# Designing a minibinder against a Brevundimonas BLUF protein

The target is a BLUF domain-containing protein from an unclassified Brevundimonas.

Target sequence: MYRLIYVSDARGAAGANLFVLADILGASERNNRRDRLSGVLVQHDGRFLQQLEGARVDLDRLMGRLRVDPRHGDIRVLHDAPIAARTMHWPMAHPPLTPALKAFMIAPDPAIGAARVPEMLREAAAALPAAA

Starting binder: MSKKEKIVEILFKIAYLIFLYFRNLAKYYHKKDRELAYYYNNRGLFFFFDFARLLYKKFKDDEELYKALEKFFKKYYKKIR

Predicted structure:
């Protein structure tokens, strides 16, 4: 079982296109469910940040697809290492942005990615909107 | 507002009401069962994204409908975050 964290630049017409985001989220949920991957994706400041958990072969196959996907550019792997057990249980999640996530995504620092990104994403997932 | 724009607005209002149903389930389970709360929150979000994506595929070739989709998806995306 491995955890992979990457940052990429969003590519597409006219900046942040929500239909591209919706398409990426839908395709990722279906592909990750098929491949028994767990994922969390956030988007801010023209960038994607994703954390993935799954088997080595399935993560390698996913990354091969992402590197040729015109919707992703300049993929930078911040962390790729074994983990003892899965900590995320959904094929894809899209939590709200926290101030910590926004700050990290404006200037992603690879030196803190492995330690801080899992914590920031866990905190964002725990912060369900209080009211609608 | 044109007839096409009004139709798109109504469709997003309906989708948003369905999203709120799931969000209220998530809020109910927030302190009772955290995994179930995440499940319902994701059901609402991915329902809304799938709805918007299907409308895009259906209406993308009509400029007026596409502009309305862009406007209202952006508006409601801020509400569902």
């Amino acid at each position: 079982m491995y955890r992979l964290i990457y940052v990429s630049d969003a590519r597409g017409a006219a900046g942040a296109n929500l239909f591209v985001l919706a398409d990426i989220l839908g395709a990722s949920e279906r592909n990750n469910r098929r491949d028994r991957l767990s994922g969390v994706l956030v988007q801010h400041d023209g960038r994607f940040l994703q954390q993935l958990e799954g088997a080595r072969v399935d993560l390698d196959r996913l990354m091969g697809r992402l590197r040729v996907d015109p919707r992703h550019g300049d993929i930078r792997v911040l962390h790729d290492a074994p983990i003892a057990a899965r900590t995320m249980h959904w094929p894809m999640a899209h939590p709200p942005l926290t101030p910590a996530l926004k700050a990290f995504m404006i200037a992603p620092d690879p030196a803190i990615g492995a330690a801080r990104v899992p914590e920031m994403l866990r905190e964002a997932a725990a912060a369900l909107p209080a009211a609608a | 507002m044109s007839k096409k724009e009004k139709i798109v607005e109504i469709l997003f209002k309906i989708a948003y009401l369905i999203f709120l149903y799931f969000r209220n389930l998530a809020k109910y389970y927030h302190k009772k069962d955290r995994e179930l709360a995440y499940y319902y929150n994701n059901r609402g979000l991915f329902f809304f994204f799938d709805f918007a994506r299907l409308l895009y595929k259906k209406f993308k070739d009509d400029e007026e409908l596409y502009k309305a989709l862009e406007k209202f998806f952006k508006k409601y995306y801020k509400k569902i975050r």

All structures and binding outcomes here are computed predictions, and none has been tested by experiment.

## Step 1: E35K, E70L, Y77Q

Binder E35 grazes target H89 and W90, E70 grazes target F19, and Y77 rests against target L18 while hydrogen-bonding to H94. The variant is predicted to bind much worse than the starting binder, which remains the working design. No reliable pose emerges. Losing the tyrosine ring may matter most, since the other two contacts are marginal.

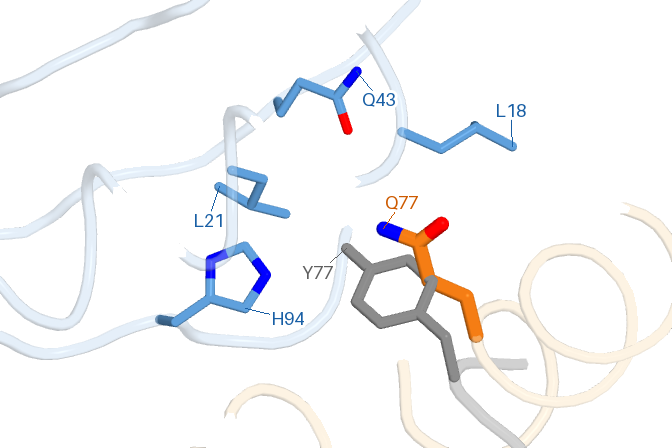
Y77Q near target L18, L21 and H94, with the old side chain gray, the new one orange and target residues blue. Dashes in these pictures mark polar contacts in a single prediction; only those that persist from model to model count as bonds in the text.

## Step 2: R23K, L69A, Y77R

Binder R23 touches target P129, L69 touches target F19, and Y77 spans target L18 and H94. These edits are predicted to weaken binding severely, again leaving the pose uncertain. Both sets that replace Y77 fare badly, though alanine at 69 could also cost hydrophobic contact.

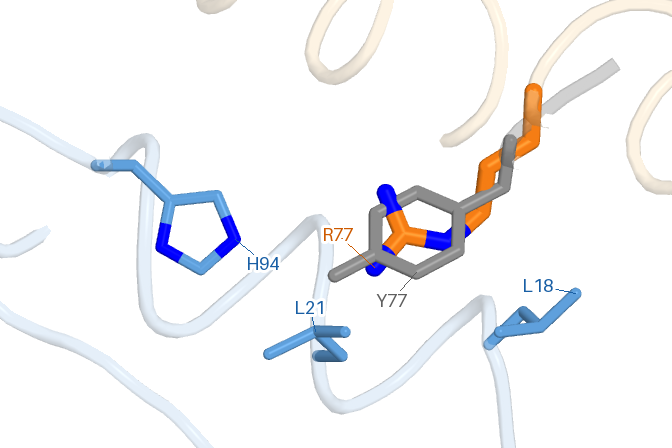
Y77R beside target L18, L21 and H94.

## Step 3: R53M, F73Q

Binder R53 lies against target D23, close to the like-charged R30, while F73 covers target L18, F19 and A22. The pair is predicted to impair binding and cannot be placed with confidence. A polar glutamine on that hydrophobic patch probably outweighs any relief from charge repulsion.

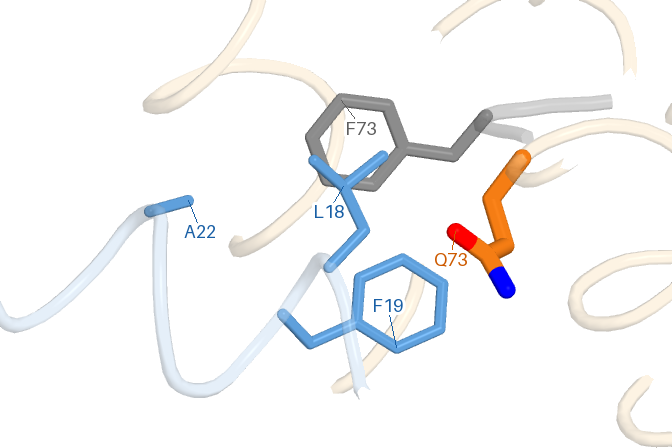
F73Q facing target L18, F19 and A22.

## Step 4: F49M, R81Q

Binder F49 contacts target A22, L25 and H94. The terminal R81 hydrogen-bonds to target H94 and P95 and leans on P96. This variant is predicted to bind much better and becomes the working design.

M49 lies along target L21, A22 and L25, Q81 bonds to the target's L97 backbone, and binder L45 now reaches H94. Flexible methionine may fit the helix surface better than a rigid ring, but either edit could supply the gain.

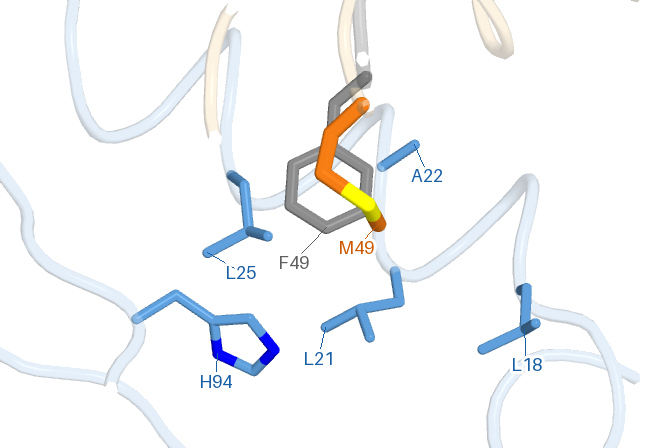
F49M among target L21, A22, L25 and H94.

## Step 5: N41S, Q81R

Binder N41 touches target L128, and Q81 bonds to the target's L97 backbone. Together the edits are predicted to weaken binding, so neither is kept. Serine hardly reaches L128, and the restored arginine touches L97 without the hydrogen bond. Either loss could be responsible.

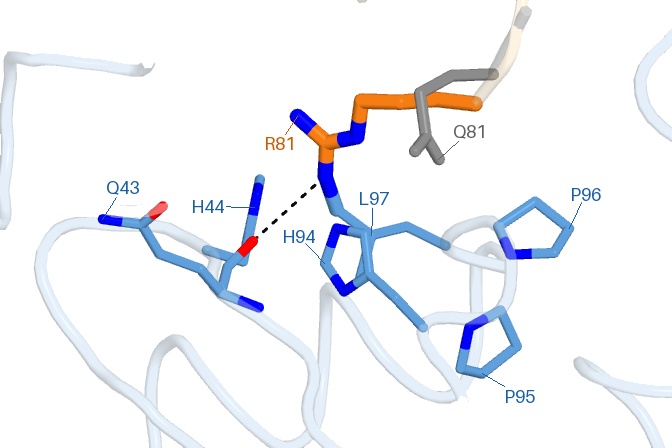
Q81R near target H94, P95, P96 and L97.

## Step 6: L45Y, F46Y, F73Y

Binder L45 meets target H94, F46 spreads across target L25, E29 and M92 to H94, and F73 covers target L18, F19 and A22. The triple tyrosine variant is predicted to bind far worse, with no dependable pose. Added bulk and hydroxyls that need partners may be hard to accommodate in these largely nonpolar contacts.

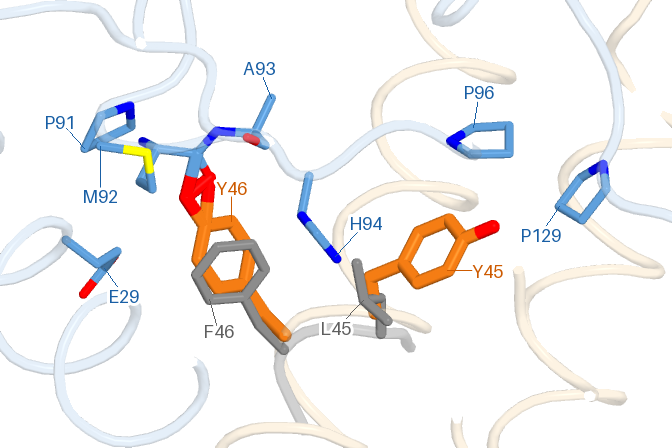
F46Y and L45Y near target E29, M92, A93 and H94.

## Step 7: H30A, F46L

Binder H30 rests on target L128, and F46 bridges the target's L25 helix and M92 loop. Predicted binding is about the same, and the working design stands. A30 only brushes L128, while L46 keeps L25 and M92, suggesting that these two are the phenylalanine's most useful partners.

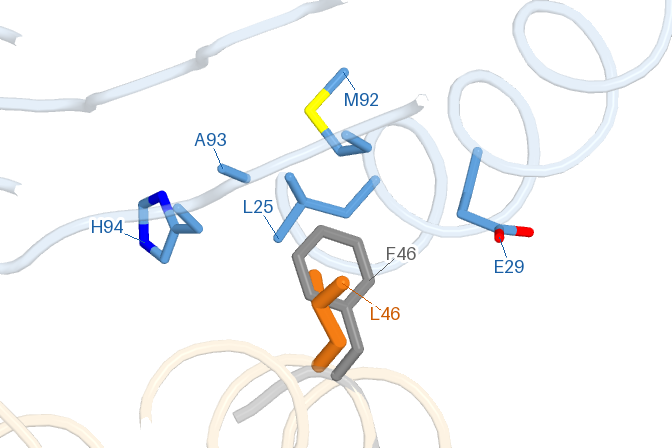
F46L between target L25, E29 and M92.

## Step 8: Y38F, Y39S

Both binder tyrosines touch target W90, and Y38 also reaches A93 and A125. The edits are predicted to improve binding, and both join the working design.

F38 adds target P95, S39 hydrogen-bonds to W90, and binder R34 picks up target A126. Phenylalanine plausibly suits this nonpolar site, while serine trades bulk for a polar contact. Their contributions cannot be separated.

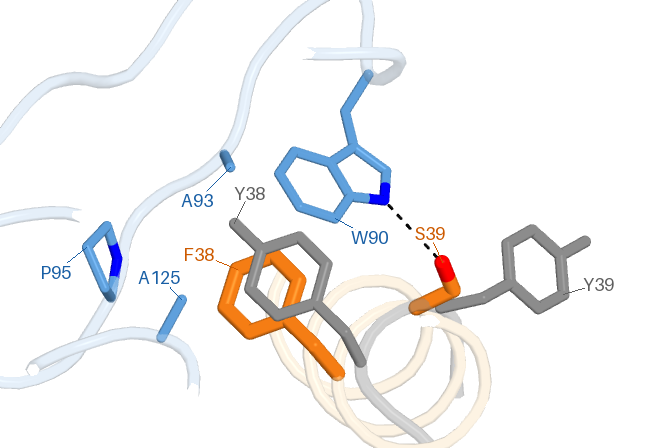
Y38F and Y39S around target W90, A93, P95 and A125.

## Step 9: F38L, F46A

Binder F38 sits among target W90, A93, P95 and A125, and F46 spans target L25 to the M92 loop. The variant is predicted to bind much worse and is dropped.

L38 loses A93 and P95, and A46 merely grazes target E29. The hydrogen bonds from binder S39 to target W90 and binder N42 to target M92 also disappear. Shrinking both side chains probably leaves this region underfilled.

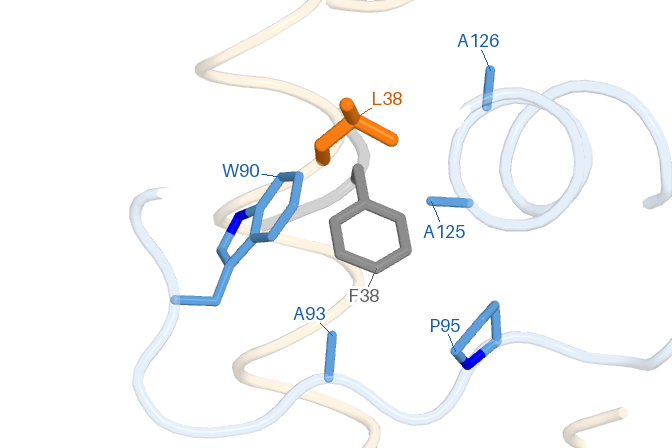
F38L beside target W90, A93, P95 and A125.

## Step 10: F38L, N42Y

Binder F38 fills the site beside target W90, while N42 touches target A93 and bonds to the M92 and H94 backbone. This pair is predicted to impair binding and is set aside.

Y42 bonds to the target's A125 backbone instead, L38 again loses A93 and P95, and binder S39 loses its bond. Both leucine variants hint that position 38 prefers a ring, though neither isolates it.

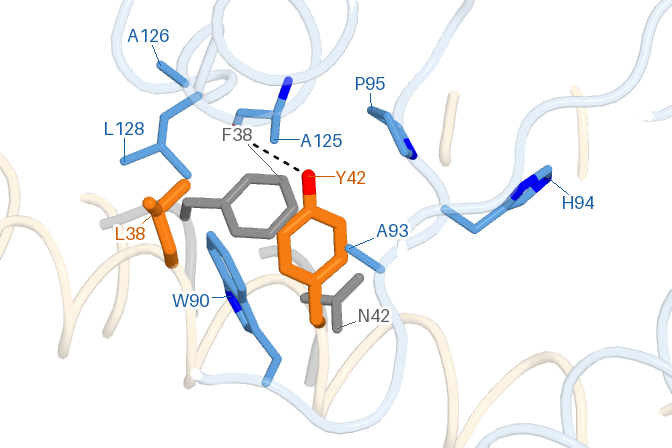
N42Y and F38L near target W90, A93, H94 and A125.

## Step 11: H30K, F46L, F47Y

Binder H30 contacts target L128, F46 contacts the patch around target L25 and M92, and F47 has no lasting partner. Predicted binding is essentially unchanged, so nothing carries forward. K30 keeps L128, Y47 stays off the target, and leucine again seems sufficient at 46.

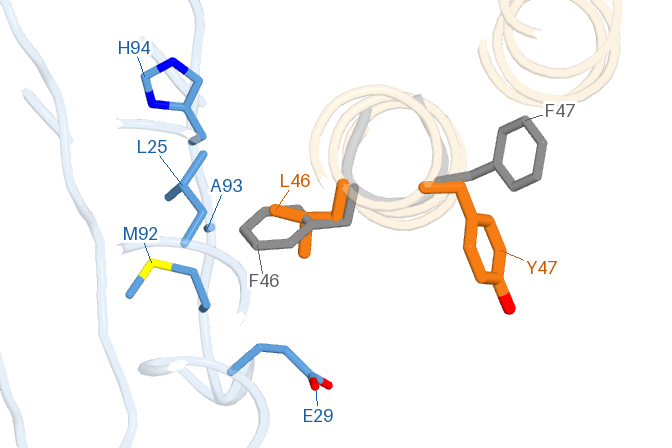
F46L and F47Y near target L25, E29 and M92.

## Step 12: Y16R, L69M

Binder Y16 makes no consistent contact, while L69 rests against target F19. The variant is predicted to bind about as well and is not adopted. R16 bonds to the backbone of the target's terminal A132, and M69 eases away from F19. These changes may cancel or may both be minor.

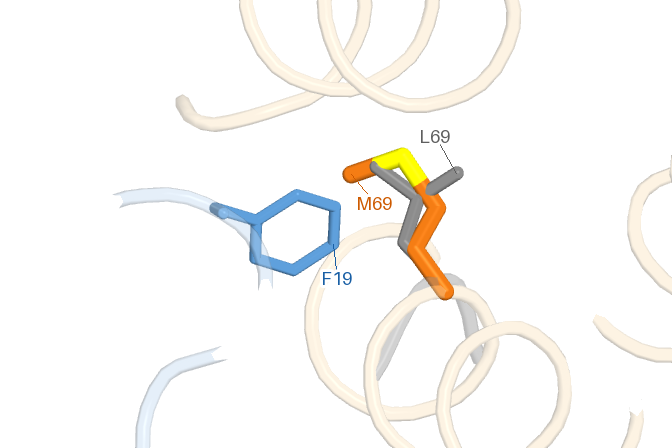
L69M next to target F19.

## Step 13: R23S, K27L, F46L

Binder R23 and K27 only skim the target's tail, at P129 and A131, while F46 covers target L25, E29 and the M92 loop. The set is predicted to strengthen binding and enters the working design.

S23 bonds to the target's A130 and A131 backbone, L27 meets P129 and A132, and L46 retains L25 and M92. Binder F19, A26 and H30 also gain tail contacts, although N41 loses target L128. Since F46L accompanied little change twice before, the gain likely comes from seating this nonpolar tail against the binder's first helix.

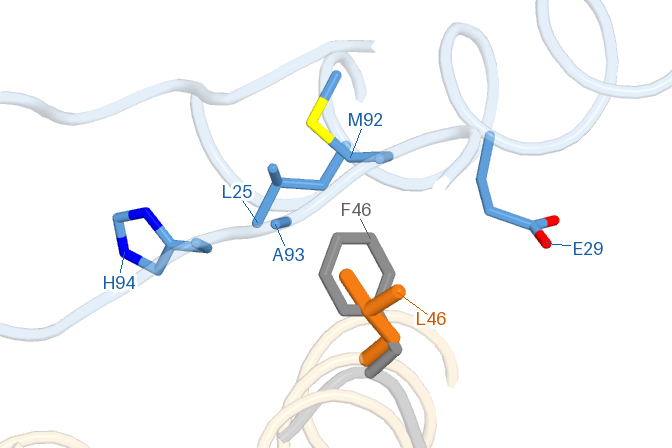
F46L against target L25 and M92.

## Step 14: S23R, H30K, N41Y

Binder S23 bonds to the target's tail backbone, H30 touches target L128 and P129, and N41 touches P129. Predicted binding holds roughly level, and the working design stays.

R23 makes no steady contact, and several binder contacts with P129 and A130 vanish. However, K30 bonds to the target's A127 backbone, Y41 reaches target P96 and L128, and Q81 bonds to the target's H94 backbone. These gains may compensate, which suggests the tail can be held in several ways.

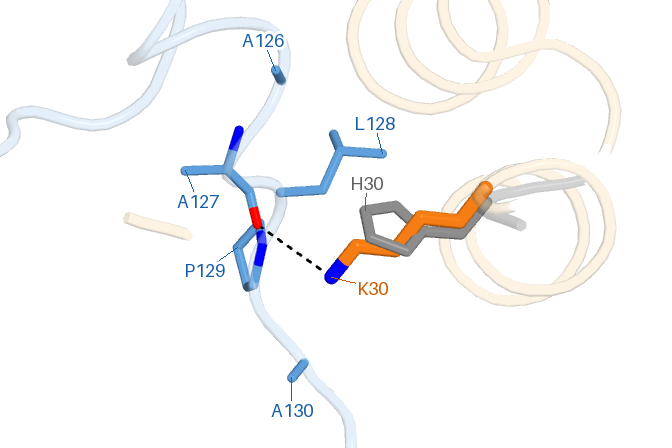
H30K beside target A127, L128 and P129.

## Step 15: M49L, Y56R

Binder M49 lies along target L21, A22 and L25, and Y56 rests against target F19. The edits are predicted to weaken binding sharply and are discarded.

L49 keeps only A22. R56 still touches F19 and adds a salt bridge to target D23, but some tail contacts are lost. Branched leucine may lack methionine's reach, and the salt bridge evidently does not make up the losses.

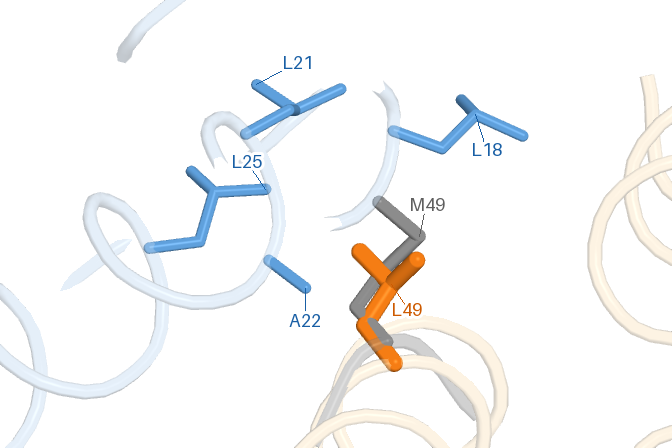
M49L facing target L21, A22 and L25.

## Step 16: L45H, A52S

Binder L45 contacts target H94, while A52 just brushes target F19. This variant is predicted to bind far worse and is not kept.

H45 touches target P96 instead, S52 remains marginal, and binder F19 and S23 lose tail contacts. As with tyrosine earlier, a bulkier, more polar side chain at 45 may fit poorly, though serine could share the blame.

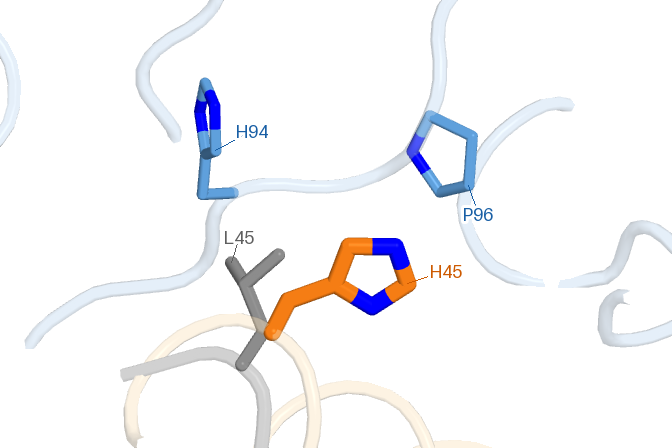
L45H near target H94 and P96.

## Step 17: N24R, A52G

Binder N24 and A52 make only glancing contact with target A131 and F19, respectively. Predicted binding is much the same, leaving the working design in place. Both replacements remain peripheral, and binder N41 loses target P129 at little apparent cost.

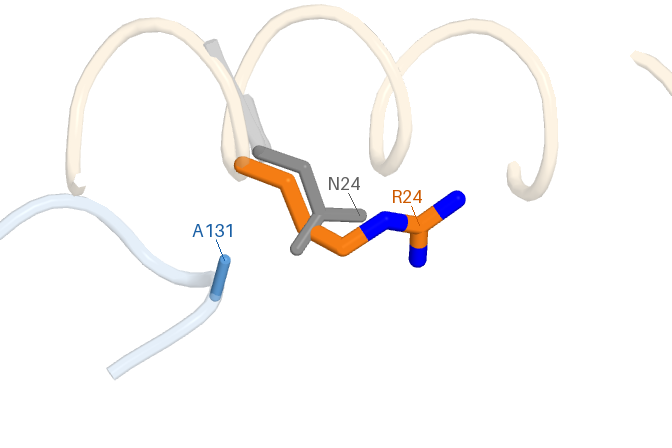
N24R beside target A131.

## The resulting design and what the target wants

The best design comes from step 13 and carries R23S, K27L, Y38F, Y39S, F46L, F49M and R81Q. It is predicted to bind much better than the starting binder, with a confidently modelled interface.

Final binder: MSKKEKIVEILFKIAYLIFLYFSNLALYYHKKDRELAFSYNNRGLLFFMDFARLLYKKFKDDEELYKALEKFFKKYYKKIQ

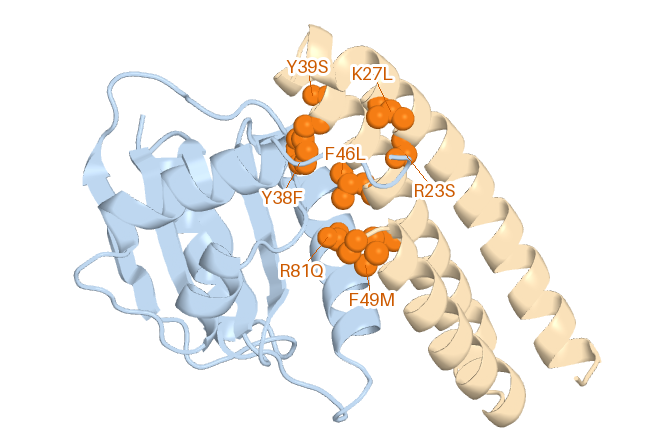
The final complex, with the target pale blue, the binder pale orange and side chains changed from the start as orange spheres.

The predictions favor hydrophobic cover for the target helix from L18 to L25: methionine at binder position 49, leucine or phenylalanine at 46, and the rings of Y56, F73 and Y77. Along the target loop from W90 to L97, they favor binder F38 and L45, together with compact polar side chains at 39, 42 and 81. The target's tail is well served by binder S23 and L27, but seems to accept alternatives.

Because the edits come in groups, the cautions are inferences. The predictions argue against shrinking binder 38, stripping 46 to alanine, putting polar rings at 45, or replacing the aromatics at 56, 73 and 77 with polar or charged side chains. A new salt bridge or hydrogen bond is not expected to repay the loss of that central packing.